Editing a minibinder against a universal stress protein

The target is a universal stress protein from Halobacteriales, or possibly one domain of it. The binding site lies mostly toward its C-terminal end, where a loop and a helix sit beside a β-strand.

Target sequence: MTESLRDDRAPGSPSDLETADDHRDTVLVPVGLSDDHRVETLADTAAEVAGMMQASVRVLHVFTPERYERTVESLYRDPDCRPPADEMVRRVDPVRELTAELAPALRSWGMTMDVEGRVGESVSDEVVAAARAADAKRIIVGGRRRTPVGKAVFGSTVQDVLLDAPCPVTFVQDGPGY

Starting minibinder, 74 residues: KYRLILEALDPGEPEPRYALLDIDPERREYRLFRVDPEGRATELPPPDPDNLLLDAINQLGGPDQVTVYRRPLP

Computed backbone of the complex, before any changes:
């Protein structure tokens, strides 16, 4: 039956020494340009998961090097201004839209978020690297399970994340109409 | 080698549904299992190596979302 009569009130218990927000787990939500039509669904899922896990949310966007250069040229007219990806990421449309959807939902759960930008040739490798660097406890990705012609396929990025991630991955797919 | 545990729980469903995908990357061997409500795993024909995750997700009947957990195998 119960075997322990140990005094759990001993001073110095590790659980007594933890502080709240500095040790929150992270839920990573990578978002790409193709996610614009599912931003609300991603936000709803991410807020629910983060709330249940008592985790903060990190919204991630990965630029390829070519797209990073074009984004810099498009957004910043000074050729000597080369802001880091973390600054540019806030101006990417699906990131802006996702963070706007997330903010009120996370507030209702008492959870916070931040935003990260990365540059790399392989989006899936950068997602996995970001998850490792943040010690993420969940990744939430969206995607379509079917091509426009109706074949059931994964995109290679989502498949690589599902296979390589260092933590559980929640895949949110488009509904039957898409 | 490791096991992927695929979990699906769509809104309104009372219990999660499960599929298992065992991966031996050194031998390039893949085994697929369906899990019944009592928790018993039944092995299915091997999945297509080019579509491992799709074959596994298809055992779950077209869920709105799937969570994939990884566990090491001995």
């Amino acid at each position: 039956m119960t075997e322990s009569l140990r005094d759990d009130r001993a001073p110095g218990s590790p659980s007594d020494l933890e502080t709240a927000d500095d040790h929150r787990d992270t839920v990573l939500v990578p978002v790409g340009l193709s996610d614009d039509h599912r931003v609300e669904t991603l936000a709803d899922t991410a807020a629910e998961v983060a709330g249940m896990m008592q985790a903060s949310v990190r919204v991630l966007h990965v630029f390829t090097p070519e797209r990073y250069e074009r984004t810099v040229e498009s957004l910043y007219r000074d050729p000597d201004c080369r802001p880091p990806a973390d600054e540019m990421v806030r101006r990417v449309d699906p990131v802006r839209e996702l963070t706007a959807e997330l903010a009120p939902a996370l507030r209702s759960w008492g959870m916070t978020m931040d935003v990260e930008g990365r540059v790399g040739e392989s989006v899936s490798d950068e997602v996995v690297a970001a998850a490792r660097a943040a010690d993420a406890k969940r990744i939430i990705v969206g995607g379509r399970r079917r091509t426009p012609v109706g074949k059931a396929v994964f995109g290679s990025t989502v498949q690589d994340v599902l296979l390589d991630a260092p933590c559980p991955v929640t895949f949110v797919q488009d509904g039957p109409g898409y | 080698k490791y096991r992927l545990i695929l979990e699906a729980l769509d809104p309104g469903e009372p219990e999660p549904r499960y599929a298992l995908l065992d991966i031996d990357p050194e031998r390039r061997e893949y085994r697929l299992f369906r899990v019944d409500p009592e928790g018993r795993a039944t092995e299915l024909p091997p999945p297509d190596p080019d579509n491992l995750l799709l074959d596994a997700i298809n055992q779950l009947g077209g869920p709105d979302q799937v969570t994939v957990y990884r566990r090491p195998l001995p």

In the starting design, the binder's fifth strand pairs with the target strand, making backbone hydrogen bonds to target V169, F171 and Q173. The binder's first helix rests against a largely hydrophobic patch that includes target F154, L162 and L163. Every structure here is predicted, and every judgment about binding is computed from those structures, not measured. Each step edits the best design so far, called the reference.

Step 1. What happens if R70→E reverses a charge on the binder's fifth strand? Prediction: the design is far less likely to bind, by the model. Arginine donates a hydrogen bond to the backbone of target L163, near the end of a helix. Glutamate cannot do so and only grazes L163, which probably explains the loss. A new contact between binder L54 and target F154 does not compensate.

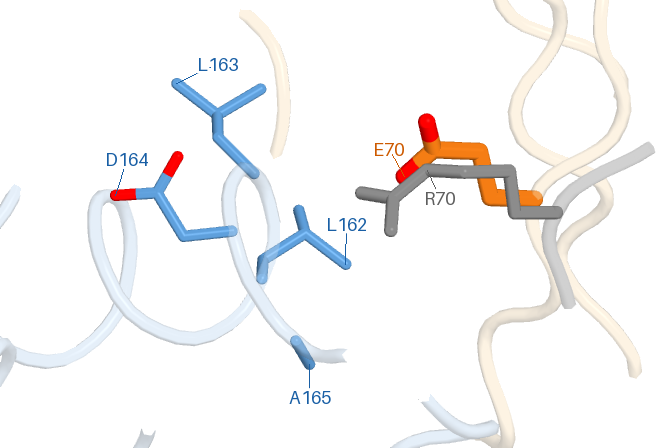
R70→E beside target L163 and D164, with the old side chain gray, the new one orange and target residues blue. These views use one predicted model apiece and draw its polar contacts as dashes; the text follows the consensus of the predictions, so the two can differ.

Step 2. Can a hydrophobic side chain serve here, with R70→I? Prediction: this design comes out behind the reference. Isoleucine lies against target L163 but makes no hydrogen bond. The pose shifts, with contacts gained and lost elsewhere, so the missing bond may be only part of the cause.

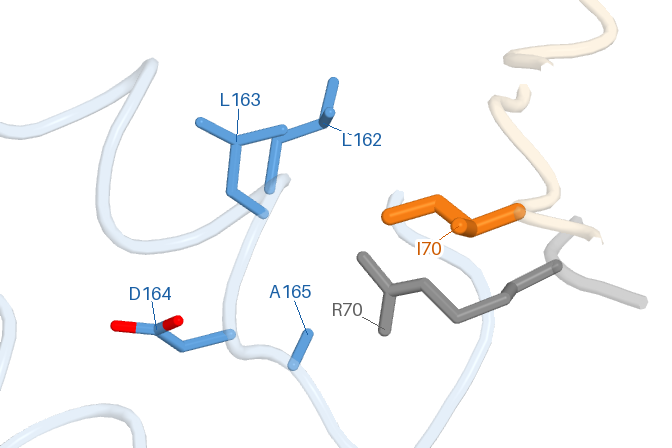
R70→I beside target L162, L163, D164 and A165.

Step 3. What does an aromatic ring do at the start of the same strand, with D64→Y? Prediction: the edit is neutral. The hydrogen bond to target Q173 joins the two backbones, so it survives the change of side chain. Tyrosine also reaches target P176, to no evident benefit.

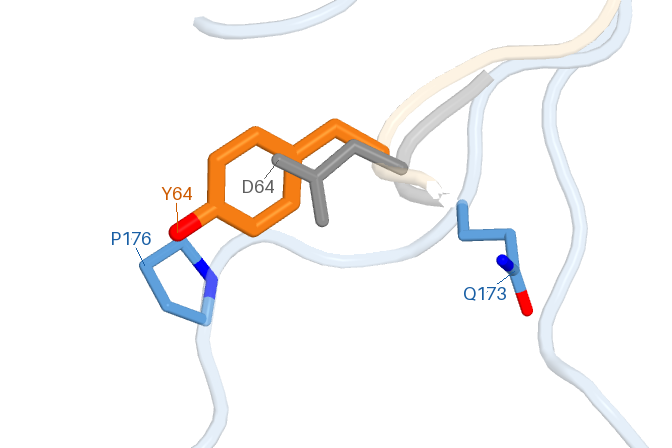
D64→Y with target Q173 and P176.

Step 4. And a tyrosine one position along, Q65→Y? Prediction: the design finishes about level with the reference. Glutamine touches target V172, and tyrosine keeps that contact while adding target T45 as the pose shifts. The starting design remains the reference.

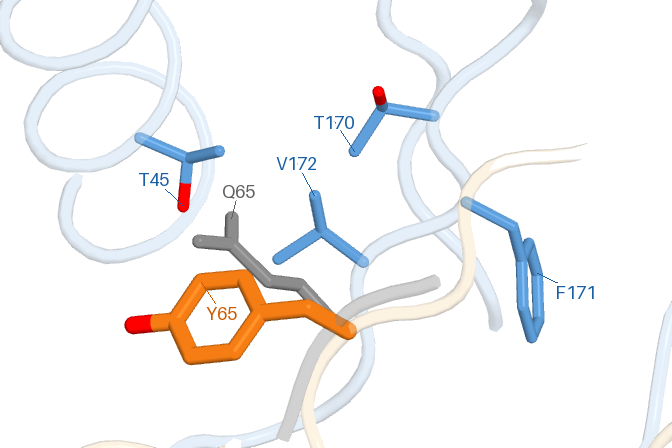
Q65→Y near target T45, T170 and V172.

Step 5. How does a different positive side chain fare, with R70→K? Prediction: the design comes out ahead, and K70 is carried forward in the new reference. Lysine, like arginine, donates a hydrogen bond to the backbone of target L163, and a positive charge generally suits the C-terminal end of a helix. Elsewhere, binder L54 gains contacts with target V153 and F154. These may contribute, since the retained bond alone does not explain the gain.

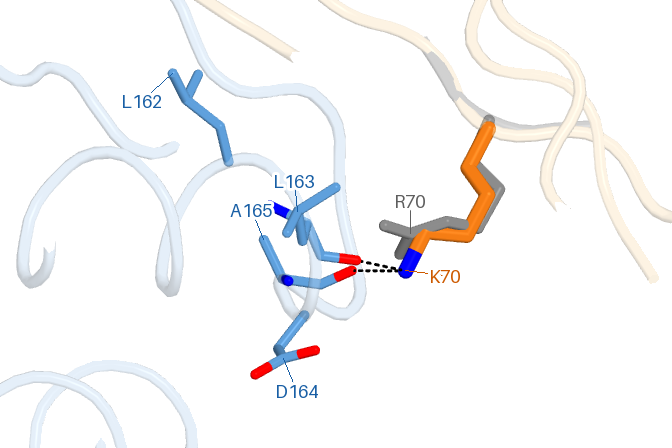
R70→K beside target L163, D164 and A165.

Step 6. What follows if L54→A trims a side chain on the binder's first helix? Prediction: binding is expected to stay about the same. Leucine touches target A152, V153 and F154, whereas alanine reaches only F154. The contacts with A152 and V153 therefore seem dispensable at this position.

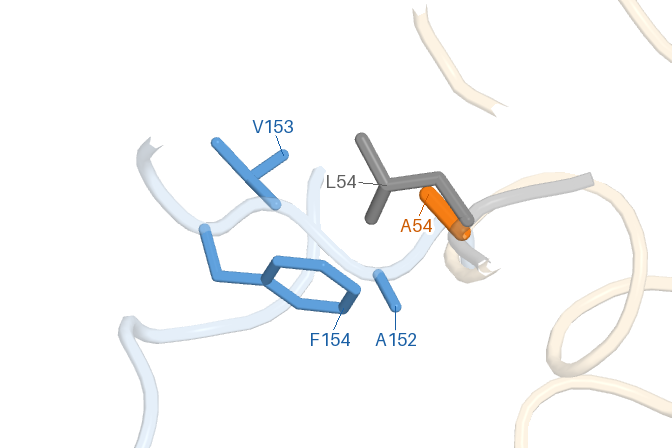
L54→A facing target A152, V153 and F154.

Step 7. What about the same trim one helical turn along, I57→A? Prediction: the edit greatly weakens modelled binding. In the reference, isoleucine sits against target F154 and F171, while alanine makes no lasting contact with the target. Binder L53 also loses target L163, and binder L54 loses target V153. Hydrophobic bulk against the aromatic rings probably helps seat the whole helix.

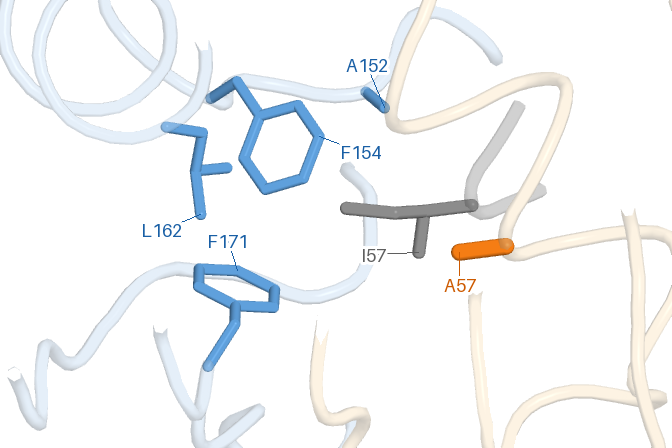
I57→A near target F154, L162 and F171.

Step 8. Back on the binder's strand, what does one more carbon do in V68→I? Prediction: the edit is deleterious. Both residues touch target L162 and keep the backbone hydrogen bond with target V169, so the contacts do not explain the result. One possibility is that the space fits valine closely.

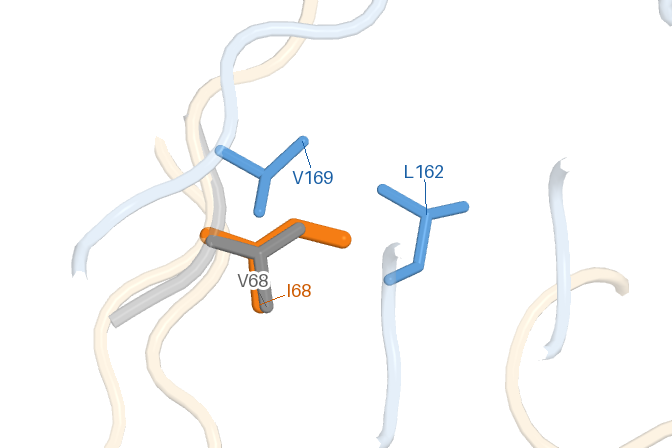
V68→I with target L162 and V169.

Step 9. Can a polar ring stand in for the neighboring threonine, with T67→H? Prediction: the design falls far behind the reference. Histidine keeps a hydrogen bond to target T170 and also presses against that residue, but binder Q65 loses its contact with target V172. The ring may disturb the fit between the paired strands even while hydrogen bonding.

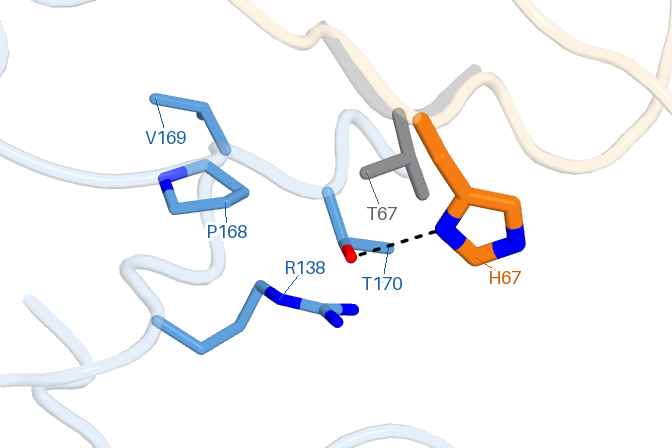
T67→H near target R138, P168 and T170.

Step 10. What if V66→W puts the largest side chain on this strand? Prediction: the design is about as likely to bind as the reference, by the model. The backbone bond with target F171 persists, and tryptophan adds packing against target F154, L162 and F171. Meanwhile binder I57 loses F154 and F171, and binder Q65 loses target V172. Tryptophan seems to take over a surface that isoleucine already covers, for no net gain.

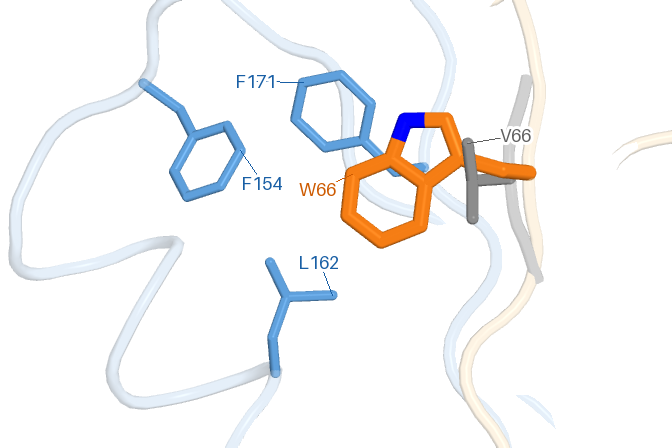
V66→W among target F154, L162 and F171.

Step 11. Does lengthening an acidic side chain in the loop before the binder's helix, D50→E, matter? Prediction: the edit is neutral. Both residues only brush target Q159, so the extra length probably has little to act on.

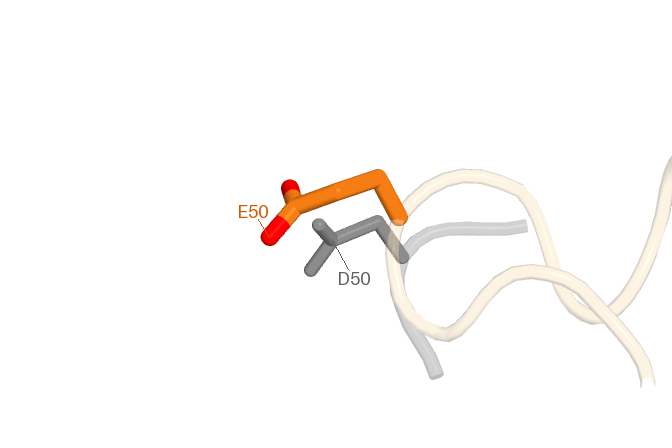
D50→E, with no target residue near enough to be drawn.

Step 12. How does histidine compare with glutamine on the binder's strand, in Q65→H? Prediction: computed binding is sharply diminished. In the reference, glutamine touches target T170 and V172. Histidine keeps only V172, and binder L54 loses target V153. These losses hardly explain so large an effect, and ring size alone is an unlikely cause, since tyrosine is tolerated in step 4.

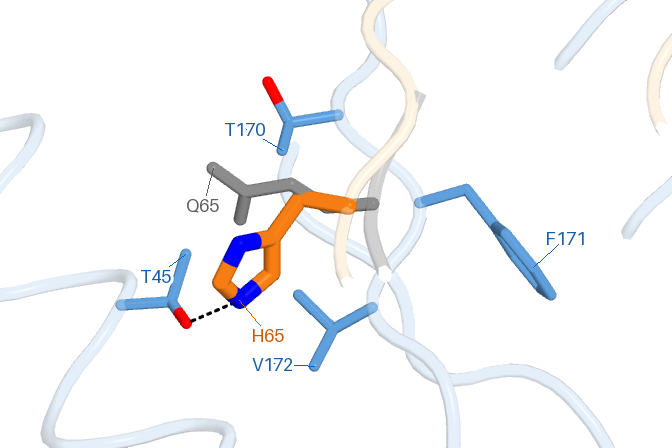
Q65→H near target T45, T170 and V172.

Step 13. What does an aromatic side chain on the binder's helix bring, with L54→F? Prediction: the design is less likely to bind, by the model. Phenylalanine retains target A152 and F154 but loses V153. That loss also occurs with alanine at no clear cost, so an awkward fit of the rigid ring against the target loop is the likelier reason.

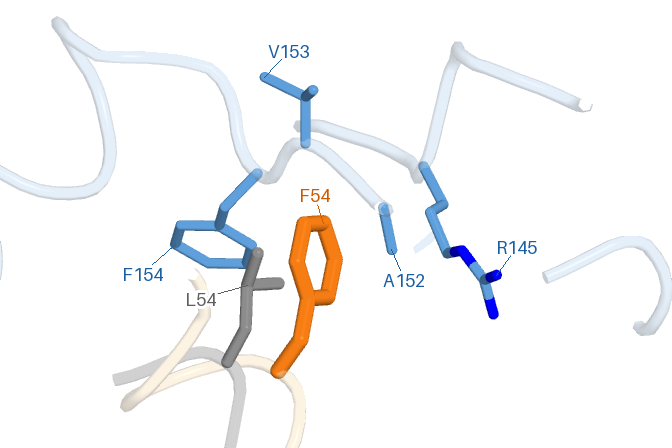
L54→F near target R145, A152, V153 and F154.

Step 14. How does a small amide fare on the strand, with T67→N? Prediction: the edit weakens modelled binding. Asparagine preserves the hydrogen bond to target T170, but binder Q65 loses target V172, and binder L54 trades target V153 for R146. Both replacements of T67 keep a hydrogen bond yet fall behind, suggesting that threonine's β-branched shape, which favors strands, also matters.

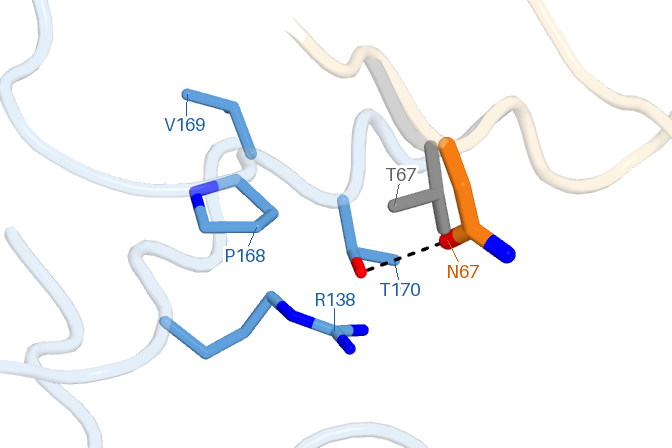
T67→N near target R138, V169 and T170.

Step 15. What about a side chain between alanine and leucine in size, L54→V? Prediction: the edit boosts computed binding, and V54 joins K70 in the new reference. Valine gives up target A152 and V153 and keeps F154, while binder N58 gains a contact with A152. Valine may let the helix settle against the target loop while offering more hydrophobic surface than alanine.

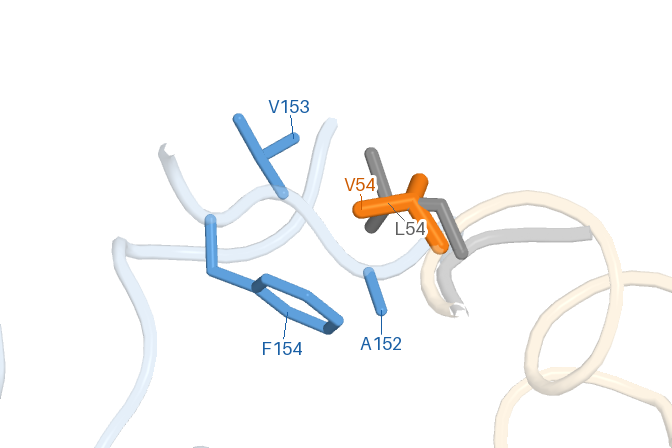
L54→V facing target A152, V153 and F154.

Step 16. Next door on the helix, what does the more flexible side chain of L53→M do? Prediction: the design draws about level with the reference. Like leucine, methionine touches target F154, Q159, L162 and L163, and its backbone bonds to Q159. Elsewhere, binder L52 gains target L163 and binder K70 bonds to the backbone of target A165, while binder N58 and V68 lose their packing against target A152 and L162, respectively. These changes may cancel out.

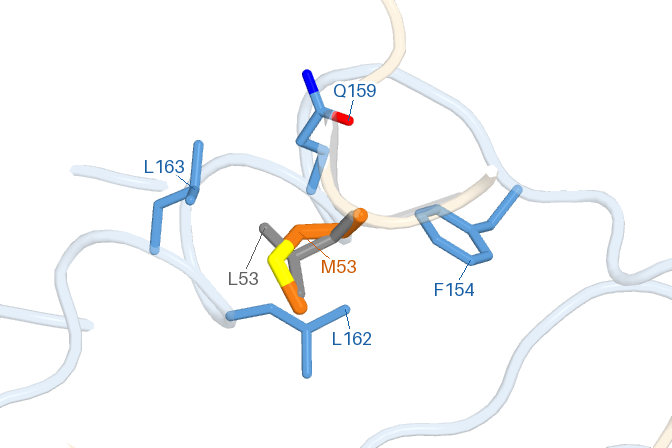
L53→M, with the old binder laid onto the new pose, among target F154, Q159, L162 and L163.

Step 17. What happens with a ring in the loop before the helix, N51→H? Prediction: expected binding is essentially unchanged. Neither side chain does more than skim target Q159. Binder N58 loses its packing against target A152 at no clear cost, so that contact alone probably does not explain step 15.

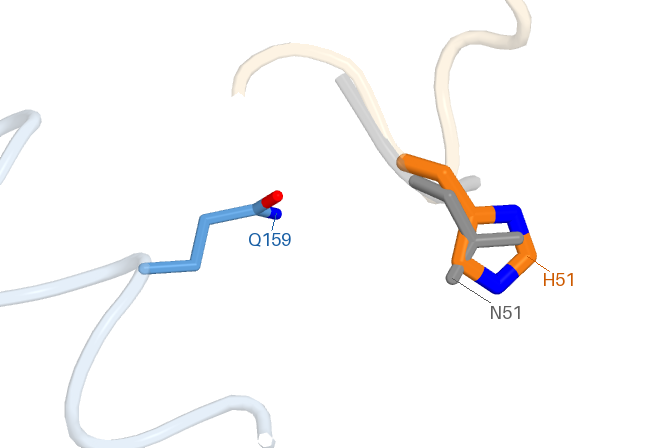
N51→H near target Q159.

Step 18. With V54 in place, what if K70→R restores the original arginine? Prediction: the edit is neutral, and the reference keeps lysine. Either side chain bonds to the backbone of target L163. Lysine's advantage in step 5 may thus depend on the surrounding sequence, or be less firm than that comparison suggests.

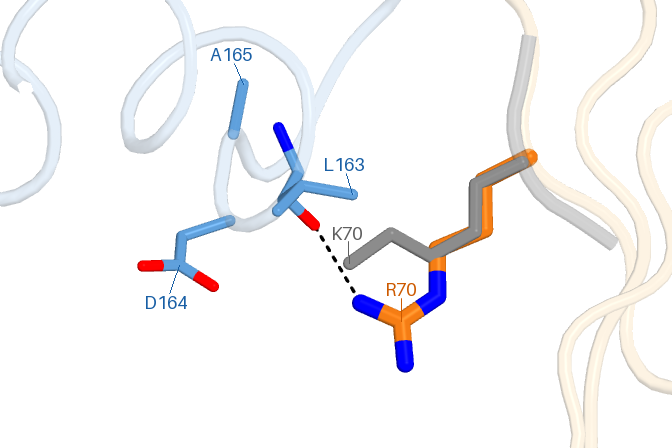
K70→R beside target L163, D164 and A165.

The best design overall carries R70→K and L54→V. It comes out far ahead of the start in the prediction, and its interface is modelled with confidence.

Final sequence: KYRLILEALDPGEPEPRYALLDIDPERREYRLFRVDPEGRATELPPPDPDNLLVDAINQLGGPDQVTVYKRPLP

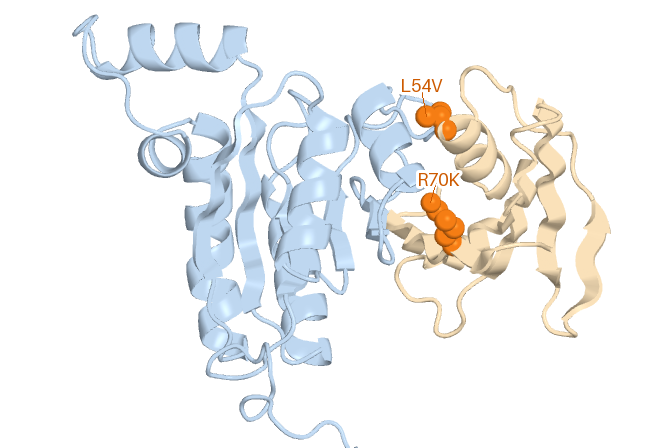
The final complex, with the target pale blue, the binder pale orange and the changed side chains, V54 and K70, as orange spheres.

What, then, does this target want from a binder? The predictions favor a strand that pairs with its own, through the backbones of binder D64, V66 and V68. Along that strand they favor compact, β-branched side chains at T67 and V68, and glutamine at 65, where tyrosine is also tolerated. Position 70 is best served by a positively charged hydrogen bond donor, lysine or arginine, that reaches the backbone of target L163.

They also favor a helix that covers the hydrophobic patch. Binder position 53 takes leucine or methionine against target F154, L162 and L163, I57 supplies bulk against target F154 and F171, and position 54 does best with a modest valine. The edits to avoid are glutamate or isoleucine at 70, alanine at 57, histidine at 65 or 67, asparagine at 67, isoleucine at 68 and phenylalanine at 54. The loop edits at 50 and 51 change little, and the extra contacts from tyrosine at 64 or 65, or tryptophan at 66, bring no predicted gain.